Biochemist: The target is a DUF1905 domain-containing protein from Pseudomonadota, possibly just one domain of it. Its sequence is: MRASIASSGTQSVYRFRAKLWRWSAGKTAWYFITLPAKVSREVRLVDAGPRRTGFGSLRVEVTLGSSTWQTSIFPSAPLKAYLLPVKAQVRKKEGLLEGRQMNVQLVVRRGG

The starting nanobody, numbered sequentially rather than by an antibody scheme, is: EVQLVESGGGLVQAGGSLRLSCVASGISTSWAFAAWYRQPPGNERDWVATILDDDTKYADSVKGRFTVSRDNAKNTLYLQMNSLEPEDTATYYCWDMQRNIWGQGTLVTVSS

What is the site like?

Structural biologist: It spans strands bearing aromatic residues, the neighbouring loops and a little helix. All structures and effects on binding here are computed from predicted interfaces, not measured.

Biochemist: What does the nanobody substitution D55->S do in CDR2?

Structural biologist: D55 lies against target W30 and hydrogen-bonds to it. Predicted binding is reduced. Serine only grazes the ring, probably being too short, so we keep the starting design.

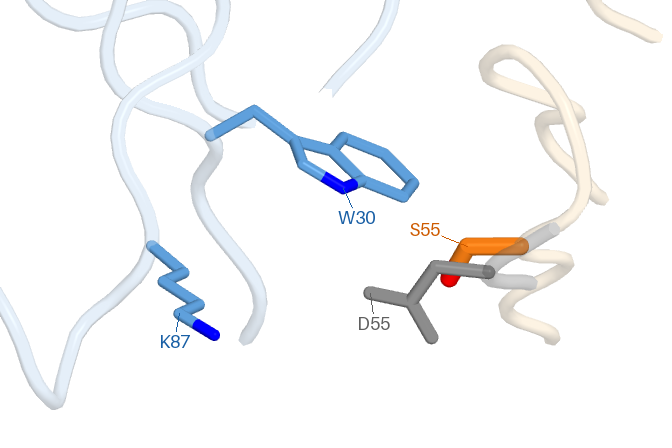
D55->S near target W30 and K87, with the old side chain gray, the new one orange and target residues blue. Here and below, any dashes link polar atoms that lie close in one sampled model; the text goes by what most predictions agree on, which may be fewer bonds.

Biochemist: And L52->E, in the same loop?

Structural biologist: L52 nestles among target W30, F32 and F74. Computed binding goes down sharply, with no reliable placement of the nanobody. Burying a charge among those rings is probably costly.

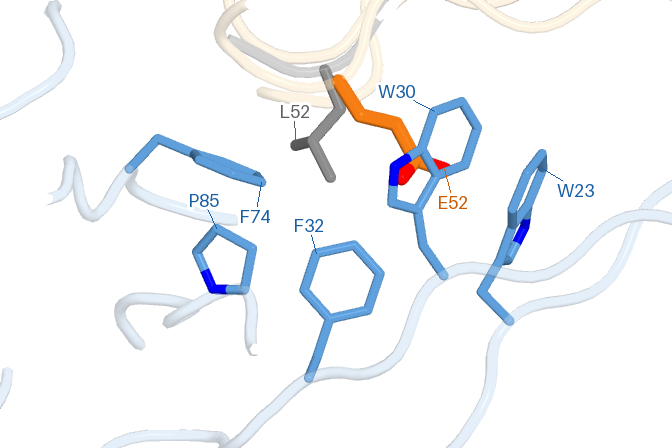
L52->E, overlaid on the earlier pose, with target W30, F32 and F74.

Biochemist: What about M97->F in CDR3?

Structural biologist: M97 rests on target W23. The substitution is expected to help, and this design becomes the current lead. F97 reaches target L83 while the nanobody's F33 and W95 meet W23, suggesting a better-filled hydrophobic patch.

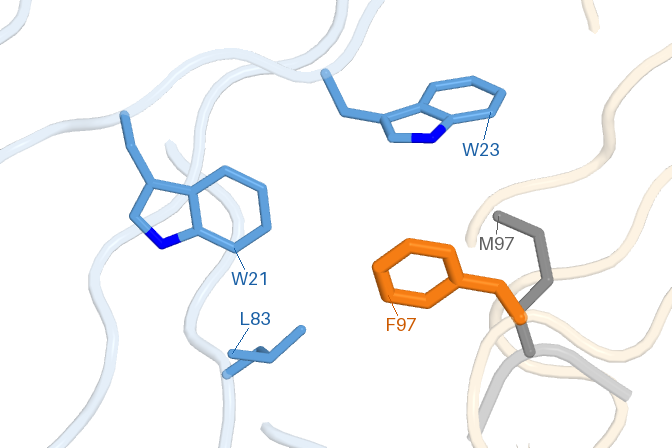
M97->F with target W21, W23 and L83.

Biochemist: Suppose we combine L52->M, F97->Y and Q98->R?

Structural biologist: L52 sits in the target's aromatic cluster and F97 on its L83; Q98 touches target F74 and bonds backbone to backbone with A77. This is expected to be a much weaker binder. Its pose is uncertain, so the contacts offer no explanation.

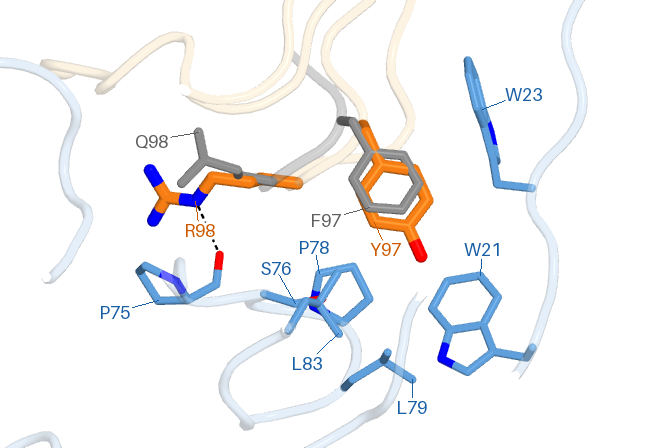
Q98->R and F97->Y near target W23, P75 and L83.

Biochemist: How about A32->W in CDR1 with K57->F in CDR2?

Structural biologist: A32 touches target F74; K57 lies along target T28 and W30 and hydrogen-bonds to the A29 backbone. Predicted binding is greatly reduced, and no dependable pose emerges. Tryptophan may not fit, or the lysine's bond may be missed.

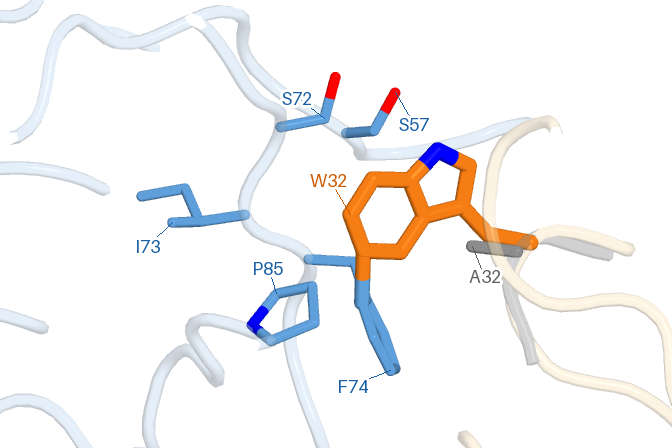
A32->W beside target S72 and F74.

Biochemist: And I27->Q and S30->I in CDR1, plus Q98->W?

Structural biologist: I27 has no stable contact, S30 brushes target F55 and G56, and Q98 meets target F74 and A77. The set is expected to hurt badly. I30 gains target F55 and W98 adds P75, while the nanobody's T50 loses target W23. Extra bulk may shift the fit, but no culprit is isolated.

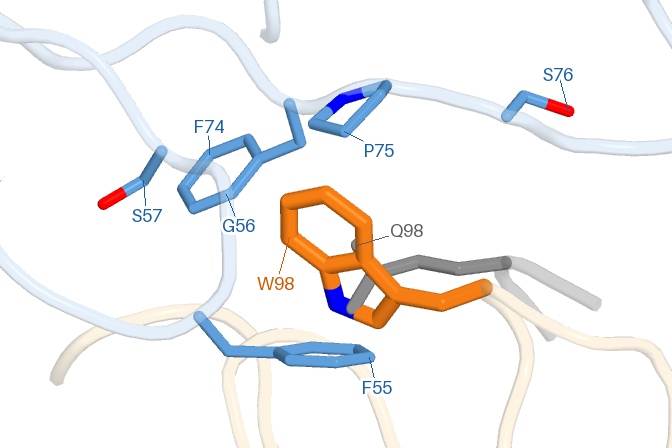
Q98->W with target F55, F74 and P75.

Biochemist: What happens with S30->R, F33->N and F97->L?

Structural biologist: S30 skims the target's F55 loop, F33 contacts target W23, F32 and F74, and F97 contacts L83. Computed binding drops steeply, leaving no trustworthy pose. Removing two rings from a hydrophobic interface is a plausible cause.

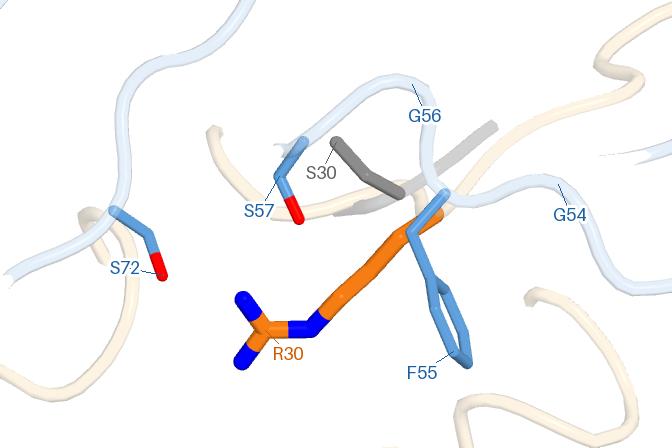
S30->R, overlaid on the earlier pose, near target F55 and G56.

Biochemist: What does R99->G do in CDR3?

Structural biologist: R99 only grazes target A77 and P78. Predicted binding is improved, making this the current lead. Glycine itself contributes little contact, but I27 now meets target G54 and F55, and S28 forms a backbone hydrogen bond with F55. Removing the long side chain may let that target loop settle against CDR1.

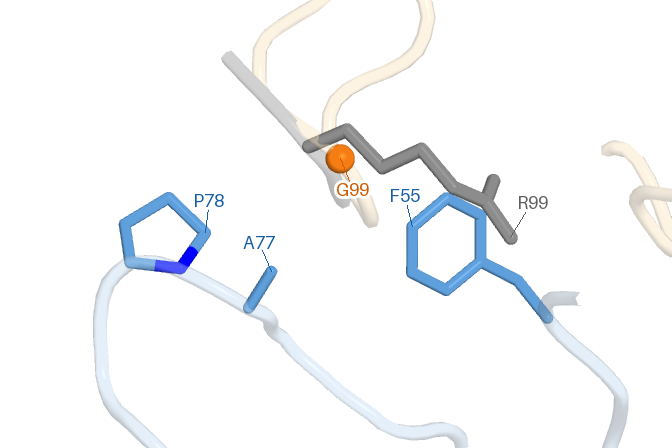
R99->G with target F55, A77 and P78.

Biochemist: Then I27->E, D55->G and F97->W?

Structural biologist: I27 leans on target G54 and F55, D55 brushes W30, and F97 touches L83. Together they are expected to hurt severely. With no convincing pose, the cause stays open.

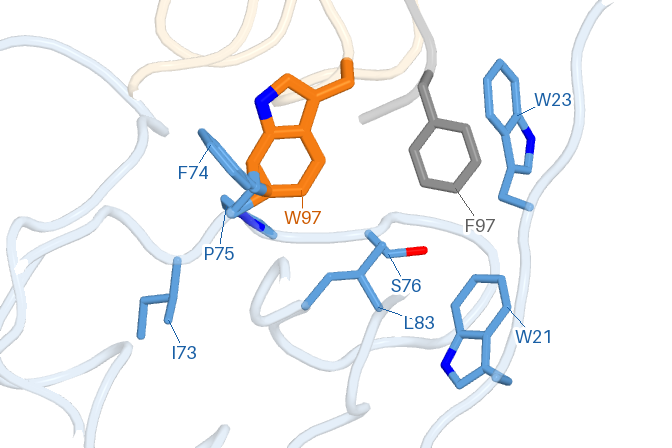
F97->W among target W23, F74 and L83.

Biochemist: How do S30->Y, D96->E and G99->V fare?

Structural biologist: S30 now hydrogen-bonds to the target backbone at F55 and G56, while D96 and G99 skim F55. Computed binding goes far down. Y30 touches the loop without those bonds, E96 and V99 make no lasting contact, and I27 and S28 lose their hold. Larger side chains probably displace the loop.

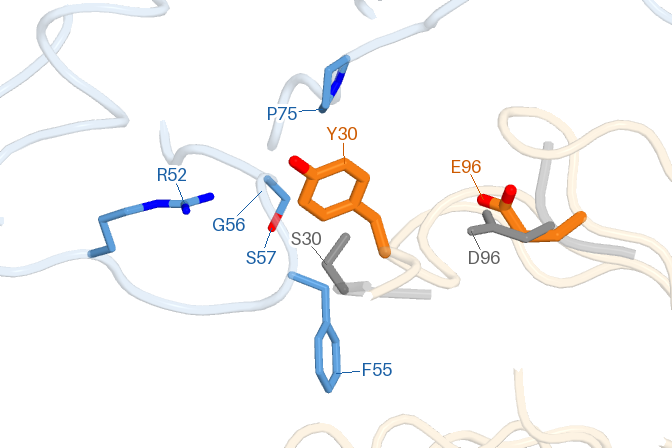
S30->Y and D96->E near target F55 and G56.

Biochemist: And Q98->V alone?

Structural biologist: Q98 contacts target F55, F74 and P75, and hydrogen-bonds to the backbone at G56, P75 and A77. Predicted binding is strongly reduced. Valine keeps the packing and the A77 bond but loses the other two, and S30 lets go of target G56. A polar side chain seems to matter here.

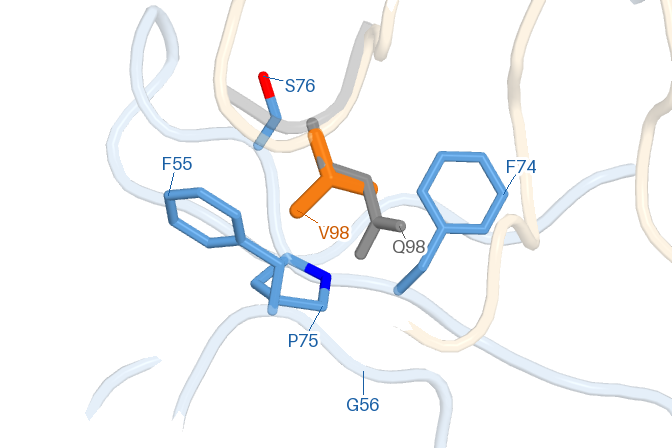
Q98->V with target G56, F74 and P75.

Biochemist: What about S28->T with Q98->S?

Structural biologist: S28 bonds through its backbone to target F55, and Q98 has the contacts just described. This design is expected to be a stronger binder and becomes the current lead. T28 keeps its bond, and S98 keeps those to target P75 and A77. The nanobody's D53 gains a salt bridge with target R59, and F97 reaches F74. A small hydroxyl may allow closer seating, though neither substitution can take sole credit.

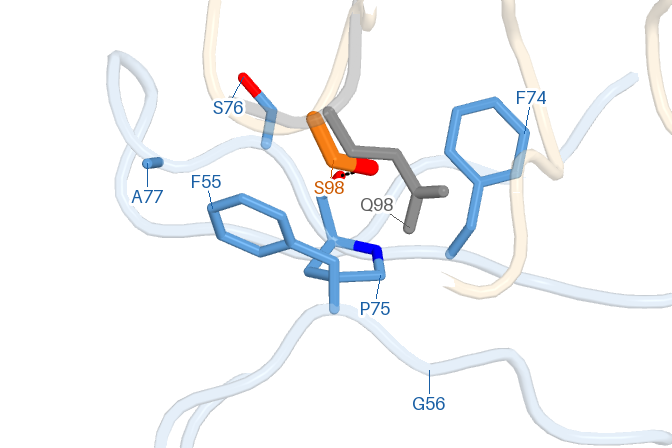
Q98->S with target F55, P75 and A77.

Biochemist: What does S30->N do?

Structural biologist: S30 is tucked against target G56, bonding to the backbone there and at F55. Computed binding falls a long way. Asparagine bonds to target S57 instead, and the nanobody's T28 loses its bond to F55. Polarity alone seems insufficient; serine's size probably matters too.

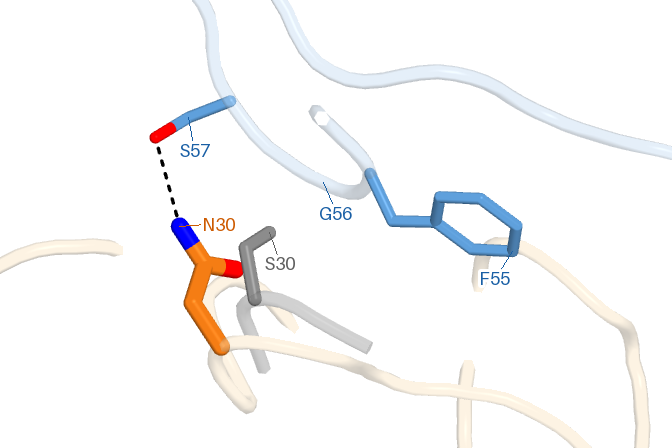
S30->N with target F55, G56 and S57.

Biochemist: And F97->H, S98->V and G99->R together?

Structural biologist: F97 touches target F74 and L83, S98 bonds to P75 and A77, and G99 grazes F55, A77 and P78. This is expected to be a far weaker binder. H97 bonds to target S76 and R99 to the F55 backbone, but V98 loses the P75 bond and CDR1 loses several loop contacts. The new bonds apparently cannot compensate.

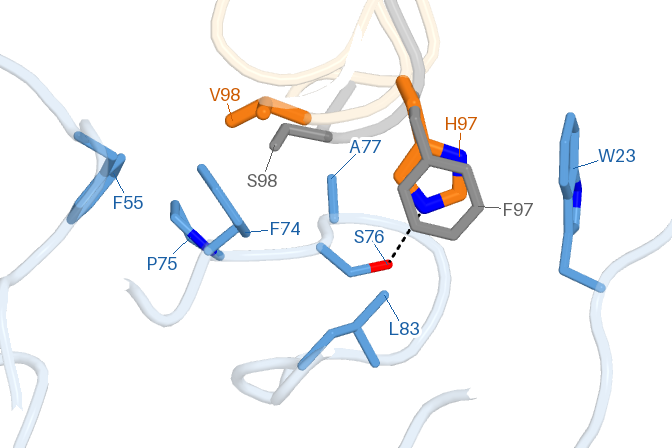
S98->V and F97->H near target P75, S76 and L83.

Biochemist: What of I27->P, T29->Y and F33->L, all in CDR1?

Structural biologist: I27 and T29 both lean on target F55, and F33 spans W23, F32 and F74. Predicted binding is much reduced. P27 and Y29 largely leave F55, L33 misses F74, and the nanobody's T28 and S30 lose hydrogen bonds. Either a reshaped CDR1 or the missing ring could be responsible.

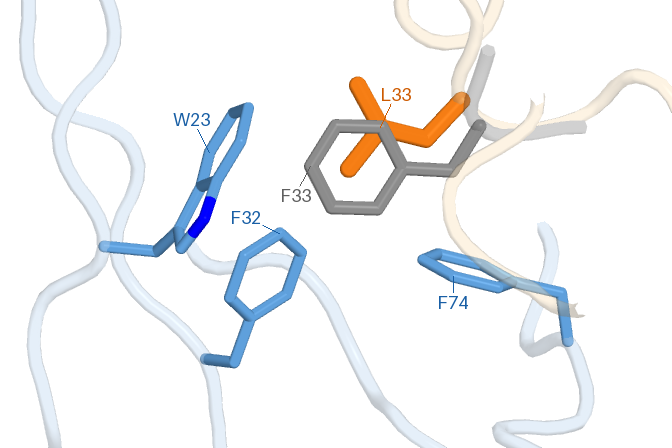
F33->L with target W23, F32 and F74.

Biochemist: How about L52->V, D55->N and W95->I?

Structural biologist: L52 sits among target W30, F32 and F74, D55 brushes W30, and W95 in CDR3 rests on W23. Computed binding goes up, so this becomes the current lead. V52 adds target P85, N55 lies against W30, and I95 has no stable contact. F97 moves from target F74 and L83 to W23, F33 picks up L83, and D53 bonds to S72. The gain may reflect this shared repacking.

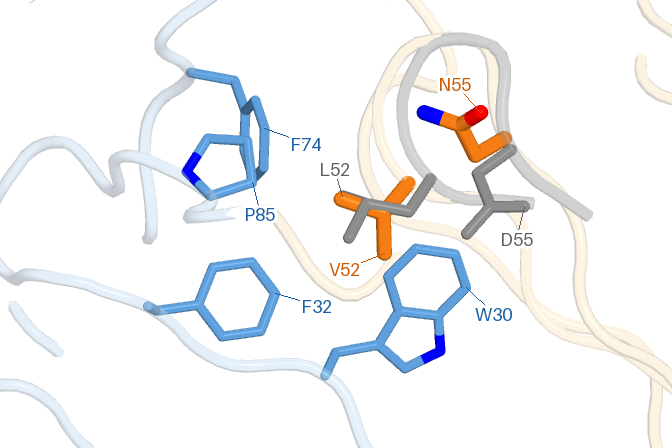
L52->V and D55->N with target W30, F32, F74 and P85.

Biochemist: And T29->V with S98->V?

Structural biologist: Both old residues touch target F55, and S98 bonds to the P75 and A77 backbone. The pair is expected to hurt greatly. V29 loses contact, V98 loses the P75 bond, and the nanobody's T28 and S30 lose bonds to target F55. The missing hydroxyls probably loosen both loops.

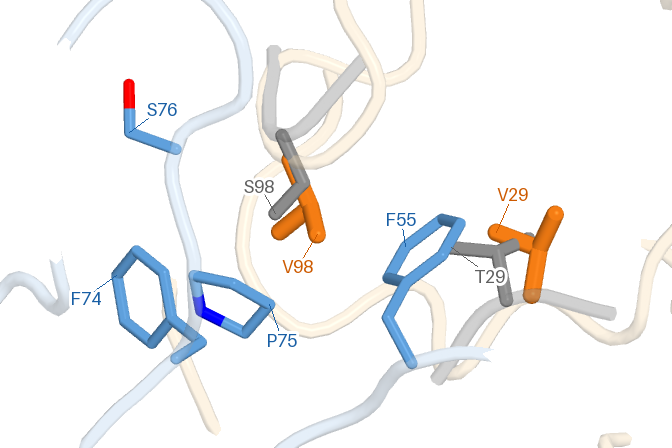
S98->V and T29->V near target F55 and P75.

Biochemist: Which design is best overall?

Structural biologist: The one carrying S28->T, L52->V, D55->N, W95->I, M97->F, Q98->S and R99->G. Its interface is confidently modelled, and predicted binding is greatly improved over the start: EVQLVESGGGLVQAGGSLRLSCVASGITTSWAFAAWYRQPPGNERDWVATIVDDNTKYADSVKGRFTVSRDNAKNTLYLQMNSLEPEDTATYYCIDFSGNIWGQGTLVTVSS

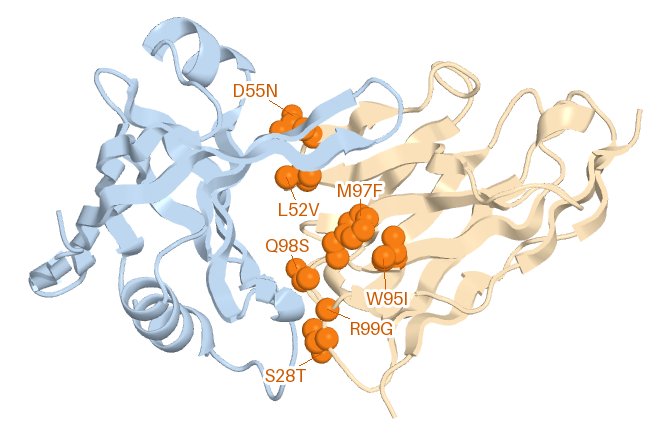
The final complex, target pale blue and nanobody pale orange, with changed side chains as orange spheres.

Biochemist: So what does this target want from a binder?

Structural biologist: The predictions favor hydrophobic cover for target W23, W30, F32 and F74, supplied by phenylalanines at nanobody positions 33 and 97, a compact aliphatic residue at 52 and alanine at 32. Around that patch, the nanobody's D53 pairs with target R59, N55 and K57 flank W30, and framework W47 covers A25, G26 and T28.

They also favor close backbone contact with the target's F55 loop and P75 to A77 stretch. In the nanobody, that means I27 and T29 against the loop, serine at 30, a hydrogen-bonding side chain such as serine at 98, and glycine at 99. They argue against glutamate at 52, serine at 55, larger residues at 30 and valine at 98. Bulk at 32 and loss of the ring at 33 also look unfavorable, though those appear only in combinations.